The target was a cyclic nucleotide-binding protein from Thermodesulfobacteriota, possibly a single domain of it: MERFLTRIGLSDENASHELVSLFTEKKVVGGDILFNYNDPAEELFFLIEGHLAVHKYTGFLEKTQVIALIDPGAIVGECAILQQHKRSTRVTAIQDSKLLCLTKNNFVKFQEAFPEVANAILQYLLSIVSLRLEKTSERLARIL

The starting binder was a nanobody of 112 residues: EVQLVESGGGLVQAGGSLRLSCVASGITPNNQSSAWYRQPPGNERDWVATIFIQLPFYADSVKGRFTVSRDNAKNTLYLQMNSLEPEDTATYYCWDQIAEIWGQGTLVTVSS

Here is the predicted structure of the unmutated complex.
């Protein structure tokens, strides 16, 4: 940590505190919607407690299906910082849930002032997306 | 395969301190998101703290008393617990986001 902070021009604990302040906590009551189809995609979330369900519009007369269940430690809504403008899924809380939230605007602040931190966040997101792609490819291989 | 082993639990009086360690064995590919959870007796597992790219985040019940940190060179996650209260009694588990695995847990008992 110390060498990483030095490389990006930050000094010790004060820099760490400022970076943490760009994340906010969010609570969602069980049964409520975290975000819906066509909402502006402005935030990504880290699920800390609780469980979420991801719903996808099927293209069939307003019907949706649950396509994924999200456990603590997982990320949702990462497309908000990948130049997506609108949500393509609905995400609901199965039970009372607690999340950490990073807005697209606050991520831009990381990119401008702390580019190596922003790069570390992007590398982490790439790892998560790659893992999800790998798991999906394995499921697909089993049915072909 | 990655394994997580917690240590440092034990019996401590209220107001005391403990430091928990979680050592990862094996190679974890991008070990930048790790967390501590705890399970009080007879209850569900609750979030305690997360460290994400060396940034620490805490449950409200432990803010100001607990400190999470990670030494990537030693592949070890730490939880420094100060000003312990009987309500902190639980089995403490470490969690790794990328490997999606739990450790076996270490018991912390805080006596009044």
């Amino acid at each position: 940590m110390e060498r990483f902070l030095t490389r990006i021009g930050l000094s010790d604990e004060n820099a760490s505190h400022e970076l943490v302040s760009l994340f906010t906590e969010k609570k969602v009551v069980g049964g409520d919607i975290l975000f819906n189809y066509n909402d502006p995609a402005e935030e990504l979330f880290f699920l800390i407690e609780g469980h979420l369900a991801v719903h996808k519009y099927t293209g069939f007369l307003e019907k949706t299906q649950v396509i994924a269940l999200i456990d603590p430690g997982a990320i949702v809504g990462e497309c908000a910082i990948l130049q997506q403008h609108k949500r393509s899924t609905r995400v609901t809380a199965i039970q009372d849930s607690k999340l950490l939230c990073l807005t697209k605007n606050n991520f831009v602040k990381f990119q401008e002032a702390f580019p190596e931190v922003a790069n570390a966040i992007l590398q982490y997101l790439l790892s998560i997306v790659s893992l999800r792609l790998e798991k999906t490819s394995e499921r697909l291989a089993r049915i072909l | 395969e990655v394994q997580l082993v917690e240590s440092g639990g034990g019996l401590v009086q209220a107001g005391g301190s403990l430091r928990l360690s979680c050592v990862a064995s094996g190679i974890t590919p991008n070990n930048q998101s790790s967390a501590w959870y705890r399970q009080p007796p007879g209850n569900e597992r609750d979030w305690v703290a997360t460290i994400f790219i060396q940034l620490p985040f805490y449950a409200d019940s432990v803010k100001g008393r607990f400190t999470v940190s990670r030494d990537n060179a030693k592949n070890t996650l730490y939880l420094q617990m100060n000003s312990l209260e009987p309500e902190d009694t639980a089995t403490y588990y470490c969690w790794d986001q990328i490997a999606e695995i739990w450790g076996q847990g270490t018991l912390v008992t805080v006596s009044s």

Residues are numbered sequentially along each chain, with no antibody scheme. All the structures and binding outcomes here came from computation, and none was measured.

The site spanned helices, strands and loops of the target. The binder's CDR2 lay against a hydrophobic patch that included target L19, V20, F23, F46, I121 and Y124. Its CDR3 reached target G73, A74, I128 and K135, while framework residues Y37 and W47 hydrogen-bonded to target I48 and E49. Each step was compared with the baseline, the best design up to that point.

We began with F52T and Y58V together, and predicted affinity fell. In CDR2, F52 had rested against target F23, F46 and Y124, whereas Y58 only grazed target E25. The variant could not be placed with confidence. A small, polar threonine probably could not replace a ring among three aromatics, though the two substitutions were not separated.

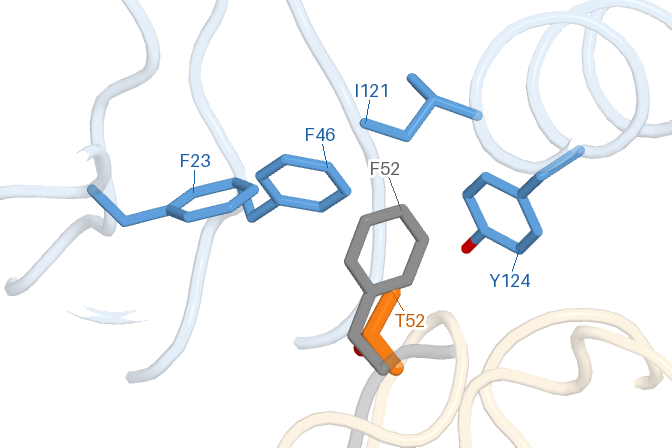
F52T overlaid on the baseline pose near target F23, F46, I121 and Y124, with the old side chain gray, the new one orange and target residues blue. Dashes in these pictures mark polar contacts in a single prediction; the text counts only contacts that most of the models share.

The second step, L55R with W95F, gave a poorer predicted binder. L55 in CDR2 had sat on target L19 and V20, and W95 in CDR3 had brushed target P72 and G73. No reliable pose emerged. Bringing a charge onto a hydrophobic helix face is costly, so arginine was a plausible cause, but the smaller ring at 95 may have contributed.

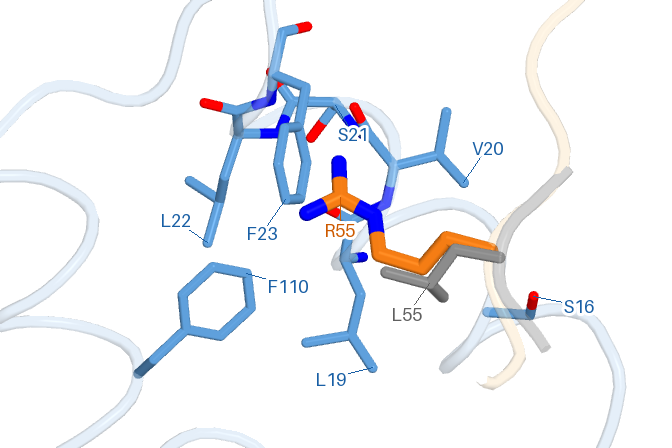
L55R overlaid on the baseline pose, with target L19, V20, F23 and F110.

Next came I53L alone, which was inferior by the score. This CDR2 isoleucine had fitted against target A120, I121 and Y124, and with leucine the pose became uncertain. The two side chains are the same size and similarly hydrophobic, which suggested that the position of the branch mattered, either to the fit or to the shape of the loop.

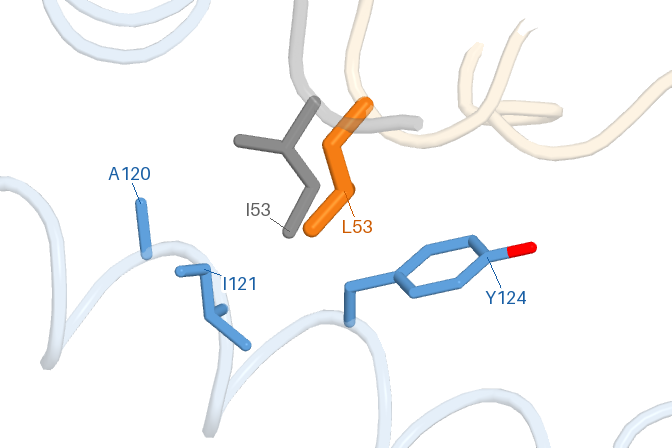
I53L beside target A120, I121 and Y124.

Step four paired F52W with Q54R and was predicted to impair binding. The baseline had F52 in its aromatic cluster and Q54, also in CDR2, against target M1. The variant had no dependable placement. Tryptophan may have been too bulky, or arginine unsuited to the target's nonpolar N-terminal residue, and this step could not distinguish the two.

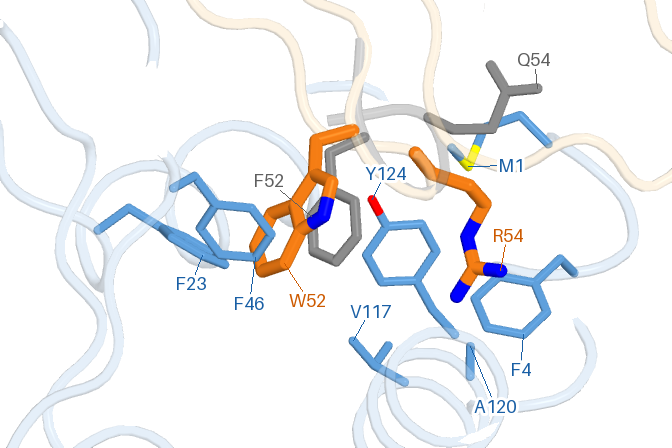
F52W and Q54R overlaid on the baseline pose, with target M1, F4, F23, F46 and Y124.

With L55E and F57K, predicted affinity fell sharply. L55 had covered target L19 and V20, and F57, further along CDR2, had covered target V20, F23 and L100. No convincing complex was found. The likely problem was that two charged groups now faced a continuous greasy surface, with little there to repay the loss of their water.

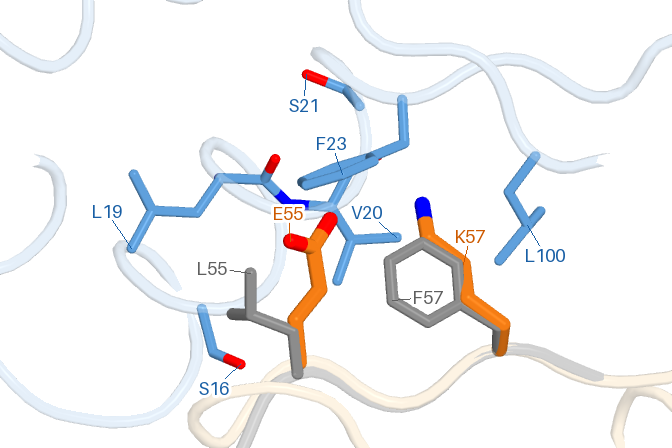
L55E and F57K overlaid on the baseline pose, with target L19, V20, F23 and L100.

Step six was S33R in CDR1, a poorer predicted binder. The serine had been tucked against target Y124, and the arginine variant did not settle into a trustworthy pose. A long, charged side chain was probably hard to accommodate so close to that ring.

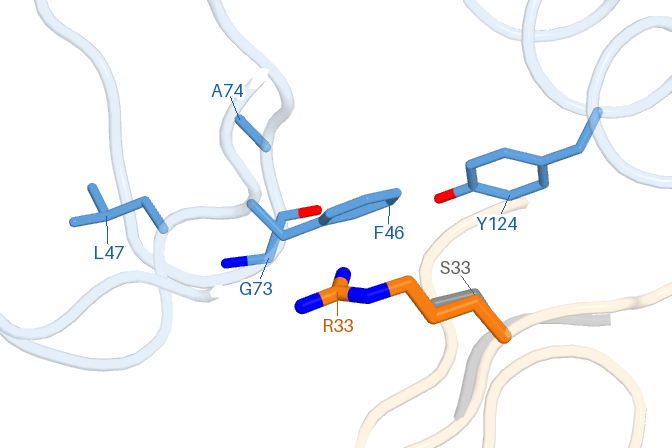
S33R overlaid on the baseline pose, with target F46, G73, A74 and Y124.

We then had S33D with I98V, and predicted affinity dropped. Besides the serine's contact with target Y124, this step affected CDR3, where I98 had leaned on target I128. The pose was again unresolved. Both results at 33 were consistent with a preference for something small and neutral, although shortening I98 could also have explained this one.

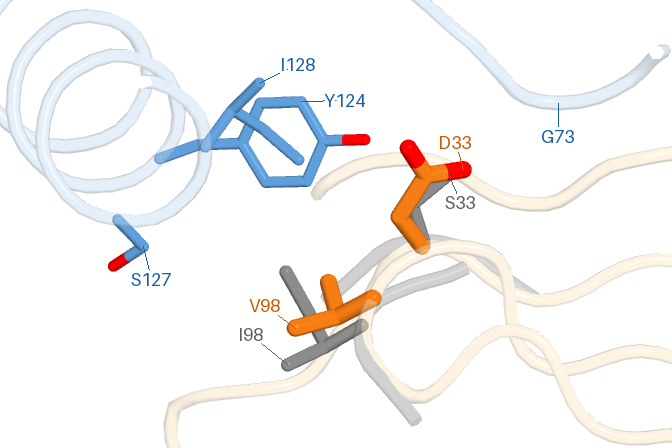
S33D and I98V overlaid on the baseline pose, with target G73, Y124, S127 and I128.

Step eight, F52Q on its own, was inferior by the score. The contacts of F52 with target F23, F46 and Y124 gave way to an uncertain pose. Changing this residue alone was therefore enough to hurt the prediction, presumably because a flexible polar amide made a poor substitute for a flat, nonpolar ring.

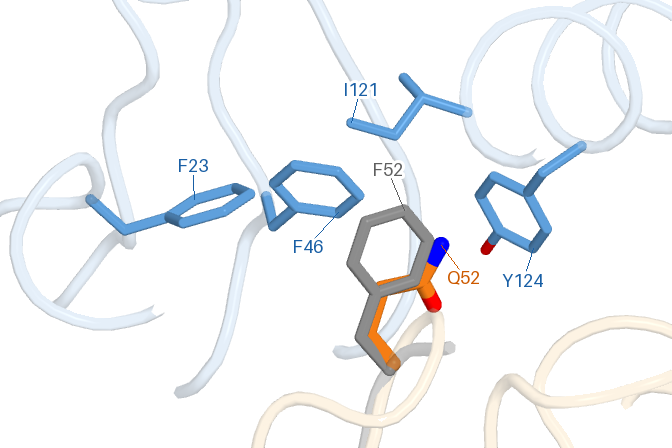
F52Q overlaid on the baseline pose, with target F23, F46, I121 and Y124.

Step nine, L55M, gave a far better predicted binder. Leucine had touched target L19 and V20, while methionine kept L19 and reached F23 and F110. Its longer, unbranched chain apparently extended further into the patch without bringing a charge.

Elsewhere, binder Q32 met target Y124, and binder E100 met target L131 but also approached the like-charged target D71. Binder Y37 lost its contact with target P72. L55M was carried into the new baseline.

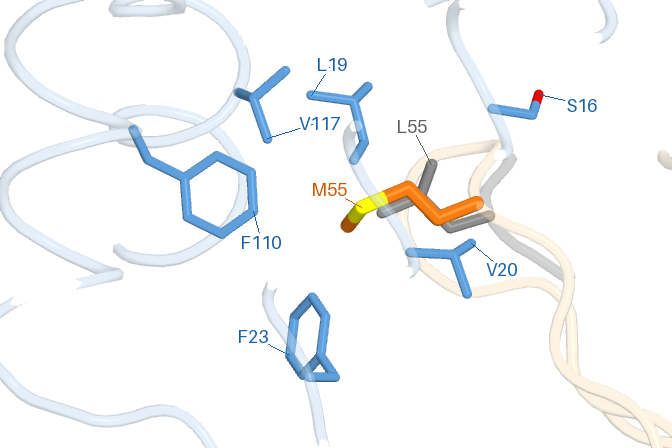
L55M among target L19, V20, F23, F110 and V117.

Step ten introduced F57Y, and predicted affinity fell steeply. Phenylalanine had lain on target V20, F23 and L100, but the tyrosine variant could not be positioned reliably. The only addition was a hydroxyl, which may have lacked either room or a hydrogen-bonding partner among those nonpolar residues.

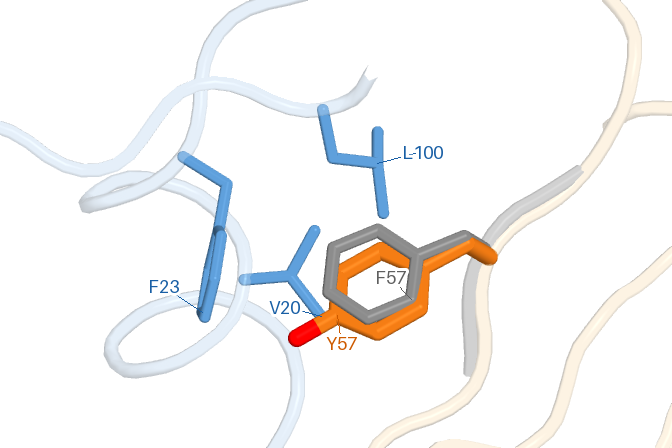
F57Y overlaid on the baseline pose, with target V20, F23 and L100.

Q32K, in CDR1, left predicted affinity essentially unchanged. Glutamine and lysine both lay against target Y124, so this contact seemed to tolerate either long polar side chain. The baseline kept Q32.

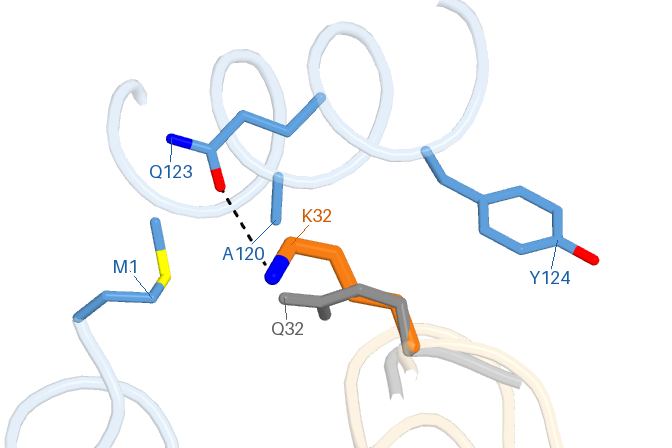
Q32K near target M1, A120, Q123 and Y124.

At step twelve, Q97V in CDR3 was predicted to improve binding. In the baseline, glutamine touched target G73 and A74, though the backbone hydrogen bonds it had made in the starting design were no longer evident. Valine retained both neighbors and added target P72, and a compact nonpolar group may simply have fitted this turn better. Binder W95 also gained contact with target D71, while binder I98 lost one with target Y124. Q97V joined the baseline.

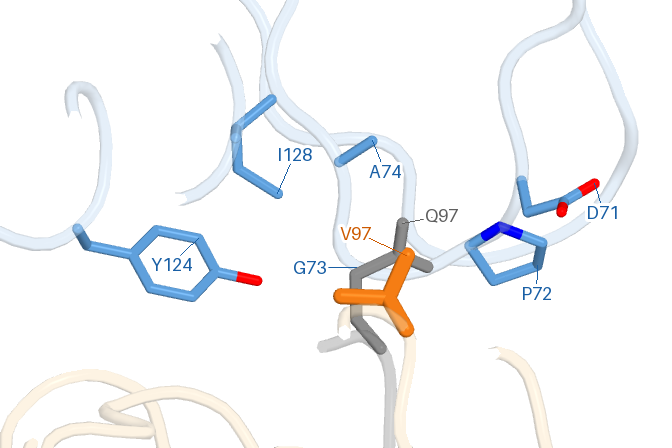
Q97V beside target P72, G73, A74, Y124 and I128.

Step thirteen combined I51L and Q54V in CDR2, and predicted affinity rose. Neither residue at 51 made a steady contact with the target. At 54, glutamine had been touching only target L5, whereas valine met M1, F4 and L5. That hydrophobic match was the more visible explanation, but an indirect effect of L51 could not be excluded.

Binder P56 also came against target S16, while binder Q32 parted from target Y124 and binder W95 lost its packing with target P72. Both substitutions were retained.

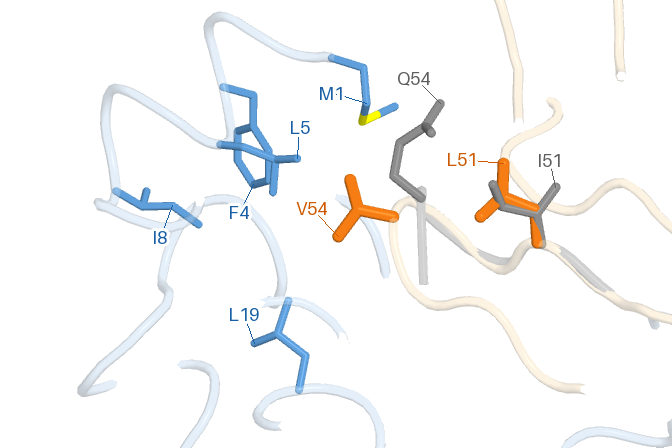
I51L and Q54V, with target M1, F4, L5, I8 and L19.

Step fourteen tried F57Y on this baseline and produced a much poorer predicted binder. Once more, the phenylalanine's contacts with target V20, F23 and L100 were replaced by a doubtful pose. The same result in two backgrounds strengthened the inference that this spot did not suit a hydroxyl.

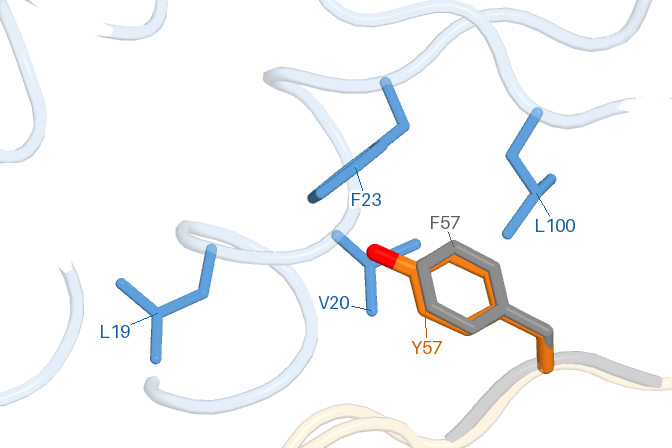
F57Y overlaid on the baseline pose, with target L19, V20, F23 and L100.

Step fifteen, F52V, was far inferior by the score. Phenylalanine had bridged target F23, F46, I121 and Y124, and valine reached only F46. Binder S33 and T50 lost their own contacts with target F46. Binder E100 gained contact with target L131 and binder D46 moved away from the like-charged target E49, but these changes did not compensate. Hydrophobicity alone was evidently insufficient at 52, where the size and shape of the ring seemed to count.

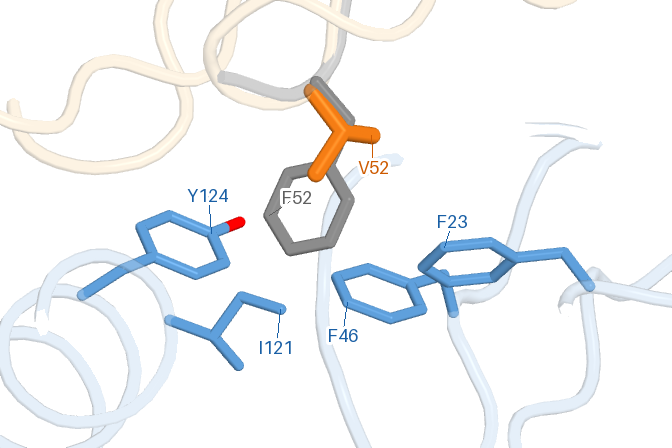
F52V near target F23, F46, I121 and Y124.

The best design overall was the one from step thirteen, carrying I51L, Q54V, L55M and Q97V. It was a far better predicted binder than the start, with a confidently modelled interface: EVQLVESGGGLVQAGGSLRLSCVASGITPNNQSSAWYRQPPGNERDWVATLFIVMPFYADSVKGRFTVSRDNAKNTLYLQMNSLEPEDTATYYCWDVIAEIWGQGTLVTVSS

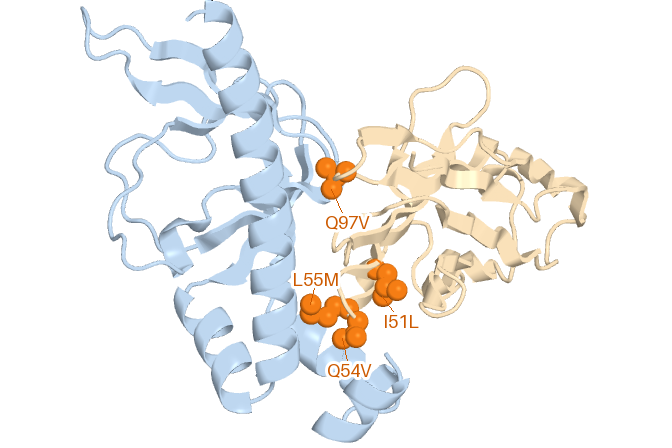
The final complex, with the target pale blue, the binder pale orange and the side chains that differ from the start as orange spheres.

For this target, the predictions favored a closely fitted hydrophobic CDR2. They preferred phenylalanine at binder position 52, between target F23, F46, I121 and Y124, and again at 57, over target V20, F23 and L100. Isoleucine suited 53, and methionine at 55, reaching toward target F110, gave the largest predicted gain. Valine suited 97, beside target P72 and G73, and probably 54, against the target's N-terminus, although that substitution was only seen together with I51L.

Around this core, the final model had hydrogen bonds from binder N30, Y37, W47 and W95, and a salt bridge from binder E100 to target K135. None of these was tested in isolation, nor were the like-charge pairs of binder D46 with target E49 and binder E100 with target D71.

The predictions argued against smaller or polar residues at 52, leucine at 53 and tyrosine at 57. Variants that put a charge at 33, 54, 55 or 57 all fared worse, mostly in paired substitutions, whereas lysine was tolerated at 32. What they favored across the central patch was uncharged side chains of just the right shape.